Side-chain edits in a nanobody designed against an LprI-like domain

Target, a lysozyme inhibitor LprI-like N-terminal domain-containing protein from Pseudomonadota: MWALNFNKMNIRFITLFAGVLLCVTANAQTQADLNDDACATYQAADKKLNAVYQQVLKQHQDDVNFTAKLRKAQRAWLAFRDTELEAIYPAANKQVEYGSVYSMCNCLEQTALINQRIEQLSGWLDAEEGDVCQGSR

Starting nanobody (VHH): EVKLVESGGGLVQPGGSLRLSCAASGFKFSTAKMGWYRQTPGKQRDLVADILLDVVINYGDSVKGRFTISRDNTKNTVYLQMNSLKPEDTAVYYCARKIKGGYGSEYYWGQGTQVTVSS

The predicted pose of the binder on its target:
């Protein structure tokens, strides 16, 4: 009766601890894996943005006035992106203030802004016929 | 006139595959943003996949890794390869051209093609 009660208590603690560890290892990526995935997604989105931007410049290459103004707009957008991220994460030491999730969260925010900009630029690639507000698009 | 004609829908068993096609005409296809959307009764149309140029591709979370969107600019056709189909993929699938209008995004839709995944 003696050793069974002690073993049951030790087994419960060991089982709970082992169960928690197994759940963590079975169900979760590491934070480093999530950071790498998010930042790989950001790098891919950045390449796609550049491809769309260059295609717009190529299609409009004979309109020097437009392409000069679009280059200026894109530089302003890049500055907006950078300052927006600094407003979201203003601390000088990102790792101390925001911890291990900072890299993932920063890359996710950049990806969201990039996807919005791709959508804006797509208007110079295809636009509704007869739109009185179309402009150069 | 913008025209989108879907084909390739049908009945398939779980784990099976289908390939949808959308033949397009009446616009400059090669630089248009094309997509596949799906709708179940009583719900809004959901993005399945879209493609802009050959490099800007997005998937809905529930189809990522199972579905592949592609386009053939010489045939003015967009495709959806659907693998590892699940009953939850049962819907009407619509081809779409998404464009910027004056006050937001606008869509041109095909007629839709039914995909049914059942045992």
């Amino acid at each position: 009766m003696w050793a069974l009660n002690f073993n049951k208590m030790n087994i419960r603690f060991i089982t709970l601890f082992a169960g928690v560890l197994l759940c963590v290892t079975a169900n979760a990526q590491t934070q480093a894996d999530l950071n790498d995935d998010a930042c790989a997604t950001y790098q891919a989105a950045d390449k796609k943005l550049n491809a769309v931007y260059q295609q717009v410049l190529k299609q409009h290459q004979d309109d020097v006035n437009f392409t000069a103004k679009l280059r200026k707009a894109q530089r302003a957008w890049l500055a907006f992106r950078d300052t927006e991220l600094e407003a979201i994460y203003p601390a000088a030491n990102k790792q101390v203030e925001y911890g291990s999730v900072y890299s993932m969260c920063n890359c996710l925010e950049q990806t969201a802004l990039i996807n919005q900009r791709i959508e804006q630029l797509s208007g110079w690639l295809d636009a509704e016929e007869g739109d009185v507000c179309q402009g150069s698009r | 006139e913008v025209k989108l004609v879907e084909s390739g829908g049908g009945l398939v068993q779980p784990g099976g595959s289908l390939r949808l096609s959308c033949a397009a005409s009446g616009f400059k296809f090669s630089t248009a943003k094309m997509g596949w959307y799906r709708q179940t009764p009583g719900k809004q149309r959901d993005l399945v996949a879209d493609i802009l140029l050959d490099v800007v591709i997005n998937y809905g979370d529930s189809v990522k890794g199972r579905f592949t969107i592609s386009r053939d600019n010489t045939k003015n056709t967009v495709y959806l390869q659907m693998n590892s189909l699940k009953p939850e993929d049962t819907a009407v699938y619509y081809c779409a051209r998404k464009i910027k209008g004056g006050y937001g995004s606008e869509y041109y839709w095909g007629q839709g093609t039914q995909v049914t995944v059942s045992s």

The site comprised helical stretches of the target, from K48 to Q59 and from I118 to L125, and an adjoining loop bearing the acidic D126, E128 and D131. In the starting model, the nanobody's CDR2 supplied mostly nonpolar contacts with the helices, CDR1 reached target E119 and L125, and CDR3 ran from E119 along the loop. Residues were numbered sequentially along each chain, not by an antibody scheme. All structures and effects came from computation, and none was measured experimentally. Each trial was compared with the best design up to that point, termed the reference.

In trial 1, the CDR2 edit V56L was predicted to impair binding severely. Binder V56 had rested against target K48, whereas the leucine variant could not be placed reliably on the target. Leucine is longer than valine and branches farther from the backbone, so it may have fitted the space poorly. The starting design remained the reference.

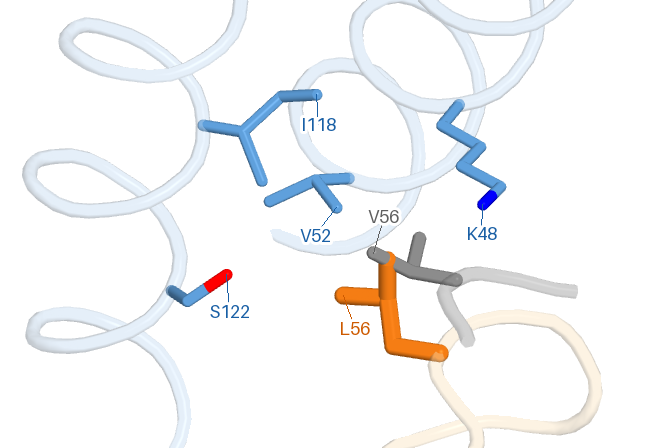
V56L is shown with target K48, V52, I118 and S122, with the old side chain in gray, the new one in orange and target residues in blue. Only one of the repeated predictions is pictured each time, with dashes for its possible hydrogen bonds; the text goes by what most predictions agree on, which may be fewer bonds.

Trial 2 combined K100P+E106I in CDR3, and predicted affinity rose. Binder K100 had lain against target E119 and G123 and shared a backbone hydrogen bond with E128. Proline kept the packing without that bond. Binder E106 had held a negative charge near target E128, and isoleucine packed against that residue instead. Relief of repulsion and stiffening of the loop were both plausible contributions, but the trial could not separate them. Both edits entered the reference.

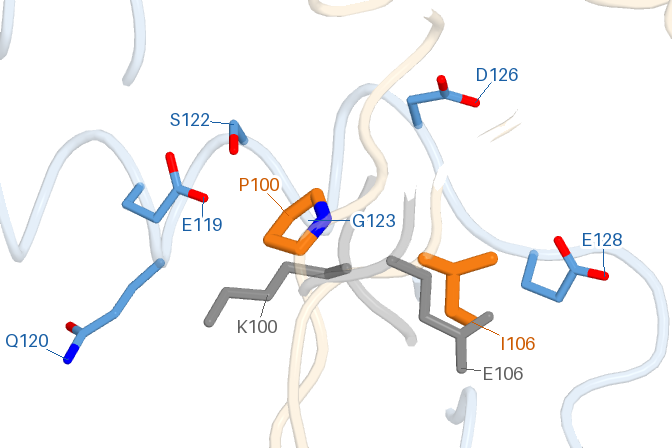
K100P+E106I is shown with target E119, G123, D126, E128 and their neighbors.

Trial 3, A32S in CDR1, was predicted to be neutral. Binder A32 had touched target D126, and serine preserved that contact while adding a hydrogen bond to it. The new bond may only have repaid the cost of removing water from the hydroxyl group. Alanine was retained.

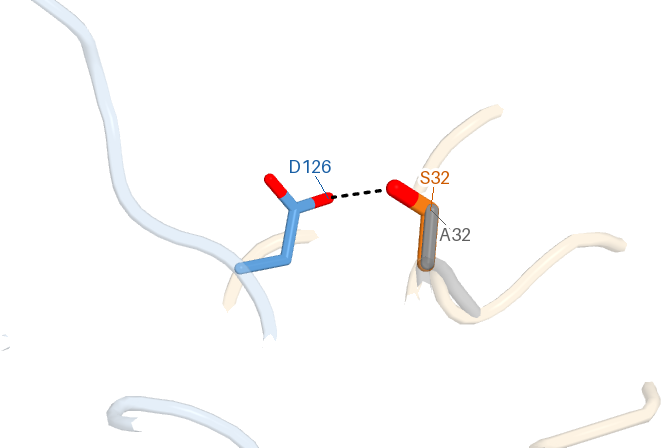
A32S is shown beside target D126.

In trial 4, the calculation strongly disfavored Y108N in CDR3. Binder Y108 had both packed against target E128 and hydrogen-bonded to it, and no dependable model of the complex emerged with asparagine. Although asparagine can form hydrogen bonds, it probably lacked the reach and broad surface of tyrosine. The edit was dropped.

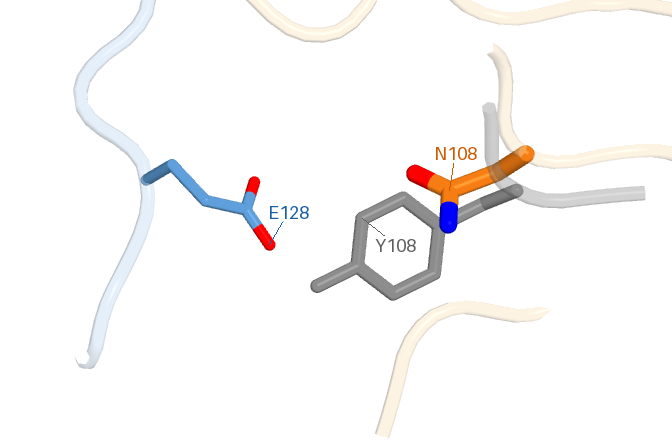
Y108N is shown beside target E128.

Trial 5 introduced I99Y in CDR3, and predicted affinity fell sharply. Binder I99 had nestled against target D126, A127 and E128. Tyrosine touched only E128, although it also formed a hydrogen bond there. That polar contact apparently did not make up for a close fit along the loop, and isoleucine stayed.

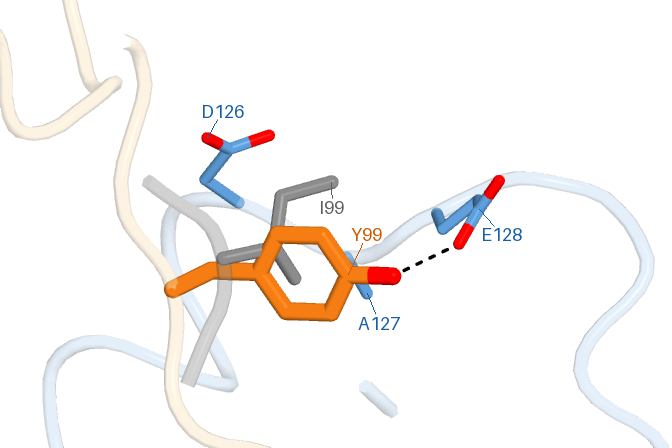
I99Y is shown with target D126, A127 and E128.

The CDR2 edit L53V, in trial 6, was expected to hurt binding greatly. Binder L53 had spanned the helical stretches by contacting target V52, Q55 and L125. With valine, the position of the nanobody became uncertain, possibly because the shorter side chain could not fill this largely nonpolar patch. Leucine was kept.

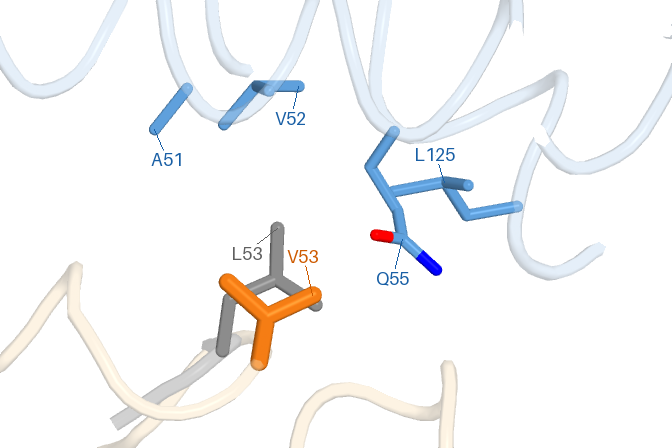
L53V is shown among target A51, V52, Q55 and L125.

Trial 7, A32M, was predicted to be highly deleterious. Binder A32 had sat against target D126, and the methionine variant gave no trustworthy binding arrangement. Taken with the neutral serine result, this suggested that there was room only for a small side chain. The reference was unchanged.

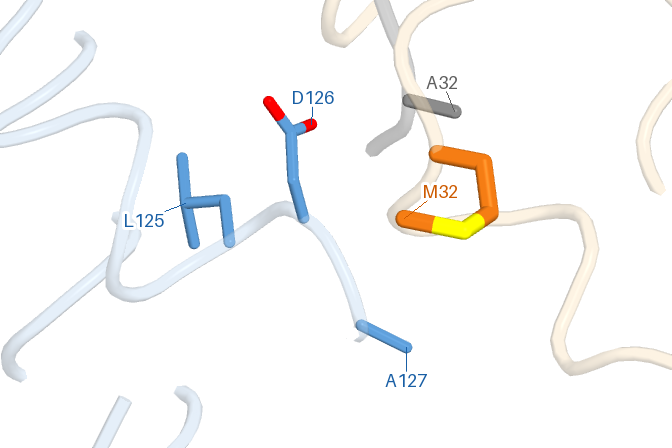
A32M is shown with target L125, D126 and A127.

In trial 8, T31L in CDR1 was predicted to improve binding. Binder T31 had contacted target L125 and hydrogen-bonded to its backbone. Leucine gave up that bond but stayed against L125 and extended to Q59. Broader packing across the helices apparently outweighed the lost polar contact, and T31L was carried forward.

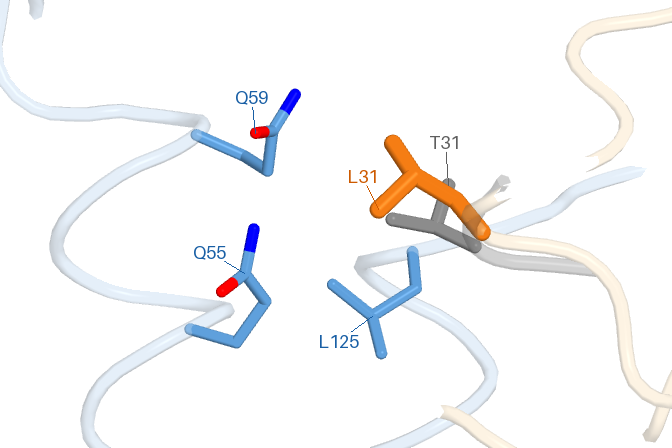
T31L is shown with target Q55, Q59 and L125.

Trial 9, I99T, was disfavored by the calculation. Where binder I99 had covered target D126, A127 and E128, threonine reached only A127. Binder P100 also lost its packing against target E119, as did binder Y108 against E128. Threonine branches like isoleucine but is smaller and polar, so branching alone seemed insufficient to seat CDR3. The edit was not kept.

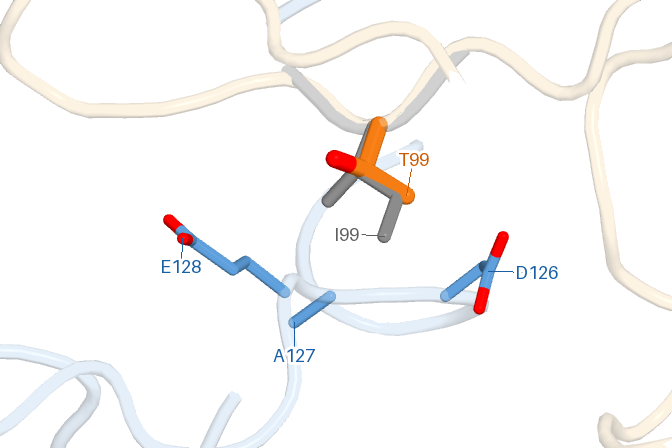
I99T is shown beside target D126, A127 and E128.

In trial 10, G101R in CDR3 was predicted to be beneficial. Binder G101 had made no consistent contact with the target. Arginine formed a salt bridge with target D131 and hydrogen bonds to the backbone of G123 and D126, and it lay against R137 despite their shared positive charge. Binder R97 gained a hydrogen bond to the backbone of target A127, while binder P100 lost contact with G123. The long side chain and its guanidinium group appeared to suit the acidic loop well enough to offset any repulsion from R137. G101R joined the reference.

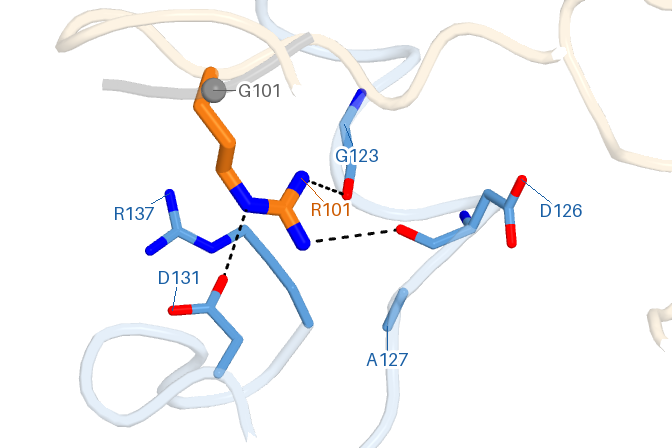
G101R is shown among target G123, D126, A127, D131 and R137.

Trial 11 introduced I99R, which was predicted to impair binding severely. Of the target residues that binder I99 had contacted, arginine kept only E128, and the nanobody shifted on the target. Binder L52, V55 and V56 picked up contacts with target E119, K48 and N115, respectively, while binder L31 came away from Q55 and Q59 and binder L53 from Q55. Despite the surrounding acids, shape seemed to matter more here than a complementary charge. Isoleucine was retained.

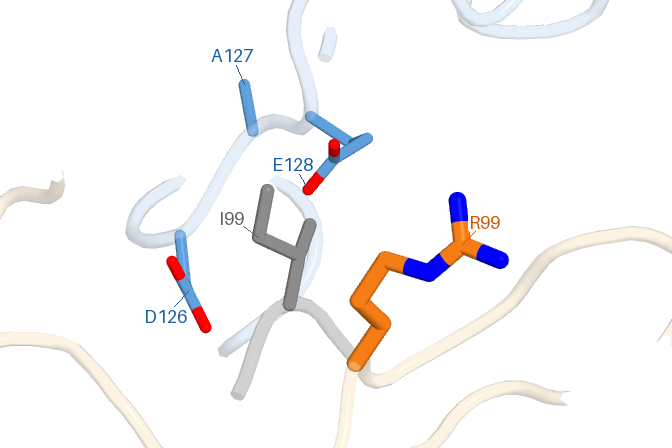
I99R is shown with target D126, A127 and E128.

With R101K, in trial 12, predicted affinity fell. Lysine formed salt bridges with target E128 and D131 but lacked the arginine's hydrogen bonds to the backbone of G123 and D126 and its packing against R137. Binder Y108 also lost its hydrogen bond to E128. The value of arginine therefore probably lay partly in its flat array of hydrogen-bond donors, beyond its charge, and it remained in the reference.

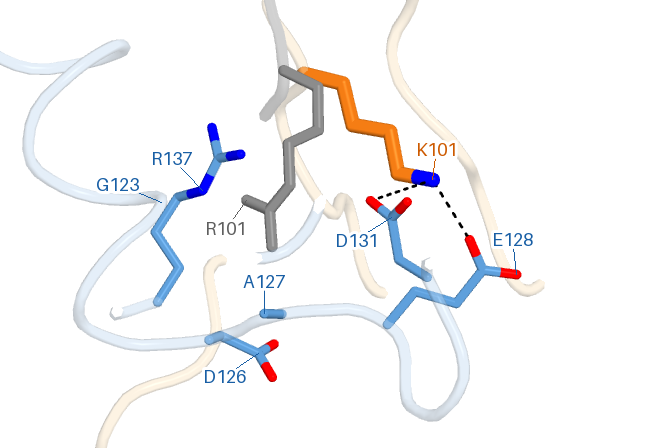
R101K is shown among target G123, D126, E128, D131, R137 and A127.

Trial 13, I99F, was strongly disfavored by the calculation. Phenylalanine contacted target D126, A127 and E128 just as isoleucine had, so its own contacts did not explain the result. However, hydrogen bonds to the target backbone disappeared, from binder R97 to A127 and from binder R101 to G123 and D126. The bulky ring may have pushed those partners apart. The edit was discarded.

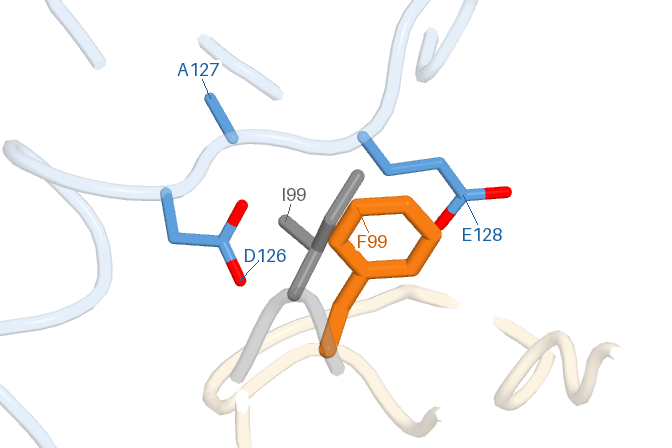
I99F is shown beside target D126, A127 and E128.

In trial 14, K33R in CDR1 was expected to hurt binding. Lysine and arginine each formed a salt bridge with target E119, and the contacts offered no explanation for the difference. The reference kept lysine.

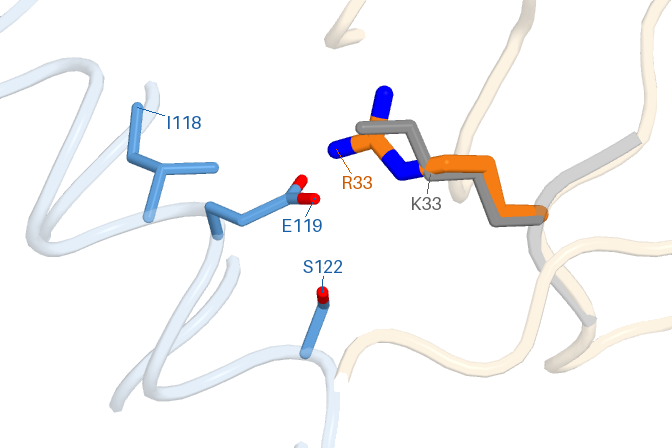
K33R is shown with target I118, E119 and S122.

Trial 15, P100G, was predicted to be deleterious. Binder P100 had rested against target E119, whereas glycine only grazed E119, S122 and G123. Binder A32 gained contact with target D126, but binder V56 parted from I118, and binder R101 lost its hydrogen bonds to the backbone of G123 and D126. A more flexible loop may have held the neighboring arginine less precisely. Proline stayed.

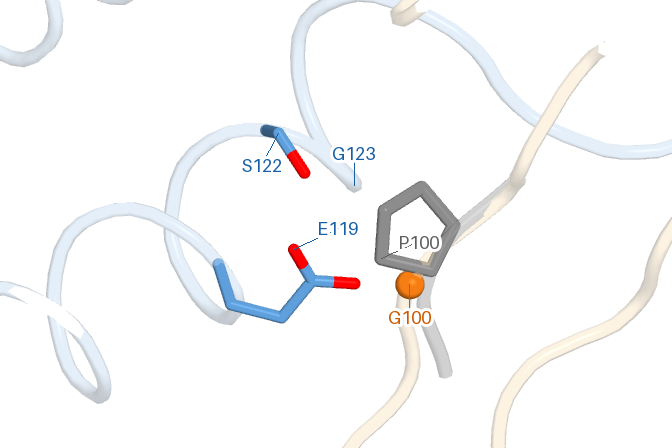
P100G is shown with target E119, S122 and G123.

In trial 16, K98N in CDR3 was predicted to impair binding. Binder K98 had formed a salt bridge with target E119, which the shorter, uncharged asparagine scarcely reached. Binder R101 also lost its hydrogen bond to the backbone of target D126. Loss of the charge pair was the likeliest cause, and the edit was not kept.

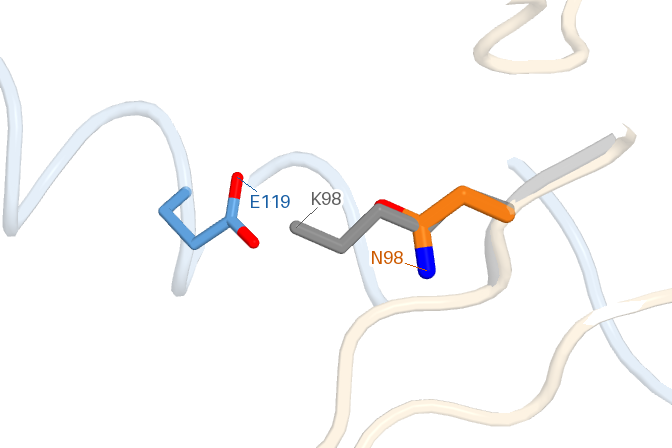
K98N is shown beside target E119.

The best design overall carried T31L+K100P+G101R+E106I. The calculation strongly favored it over the start, and its interface was modelled with confidence. Its sequence was: EVKLVESGGGLVQPGGSLRLSCAASGFKFSLAKMGWYRQTPGKQRDLVADILLDVVINYGDSVKGRFTISRDNTKNTVYLQMNSLKPEDTAVYYCARKIPRGYGSIYYWGQGTQVTVSS

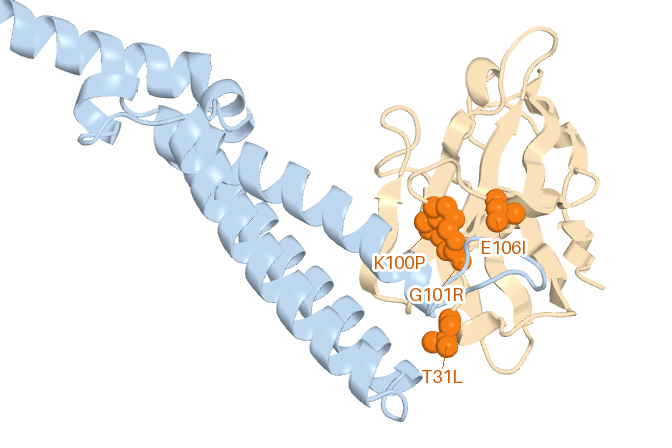
The whole final complex is shown with the target in pale blue, the binder in pale orange and the side chains of T31L+K100P+G101R+E106I as orange spheres.

Overall, the predictions favored aliphatic side chains against the target's helices: binder L31 at Q55 and Q59, L53 at V52, Q55 and L125, and V56 at K48 and I118. They favored positive partners for the target's acids, with lysines at binder positions 33 and 98 facing E119 and an arginine at 101 engaging D131 and the nearby backbone. Binder R97, which was never varied, paired with target D126. Along the target loop, the preferred design placed isoleucine at 99 and tyrosine at 108, with a small residue at 32. Proline at 100 and an uncharged isoleucine at 106, beside target E128, were favored as a pair.

The calculations argued against aromatic, long charged or small polar replacements at binder position 99, bulk at 32, glycine at 100, and shorter side chains at 53, 98 or 108. Even the conservative V56L, K33R and R101K were disfavored, which suggested that this site required the particular shape of a side chain as well as its charge or hydrophobicity.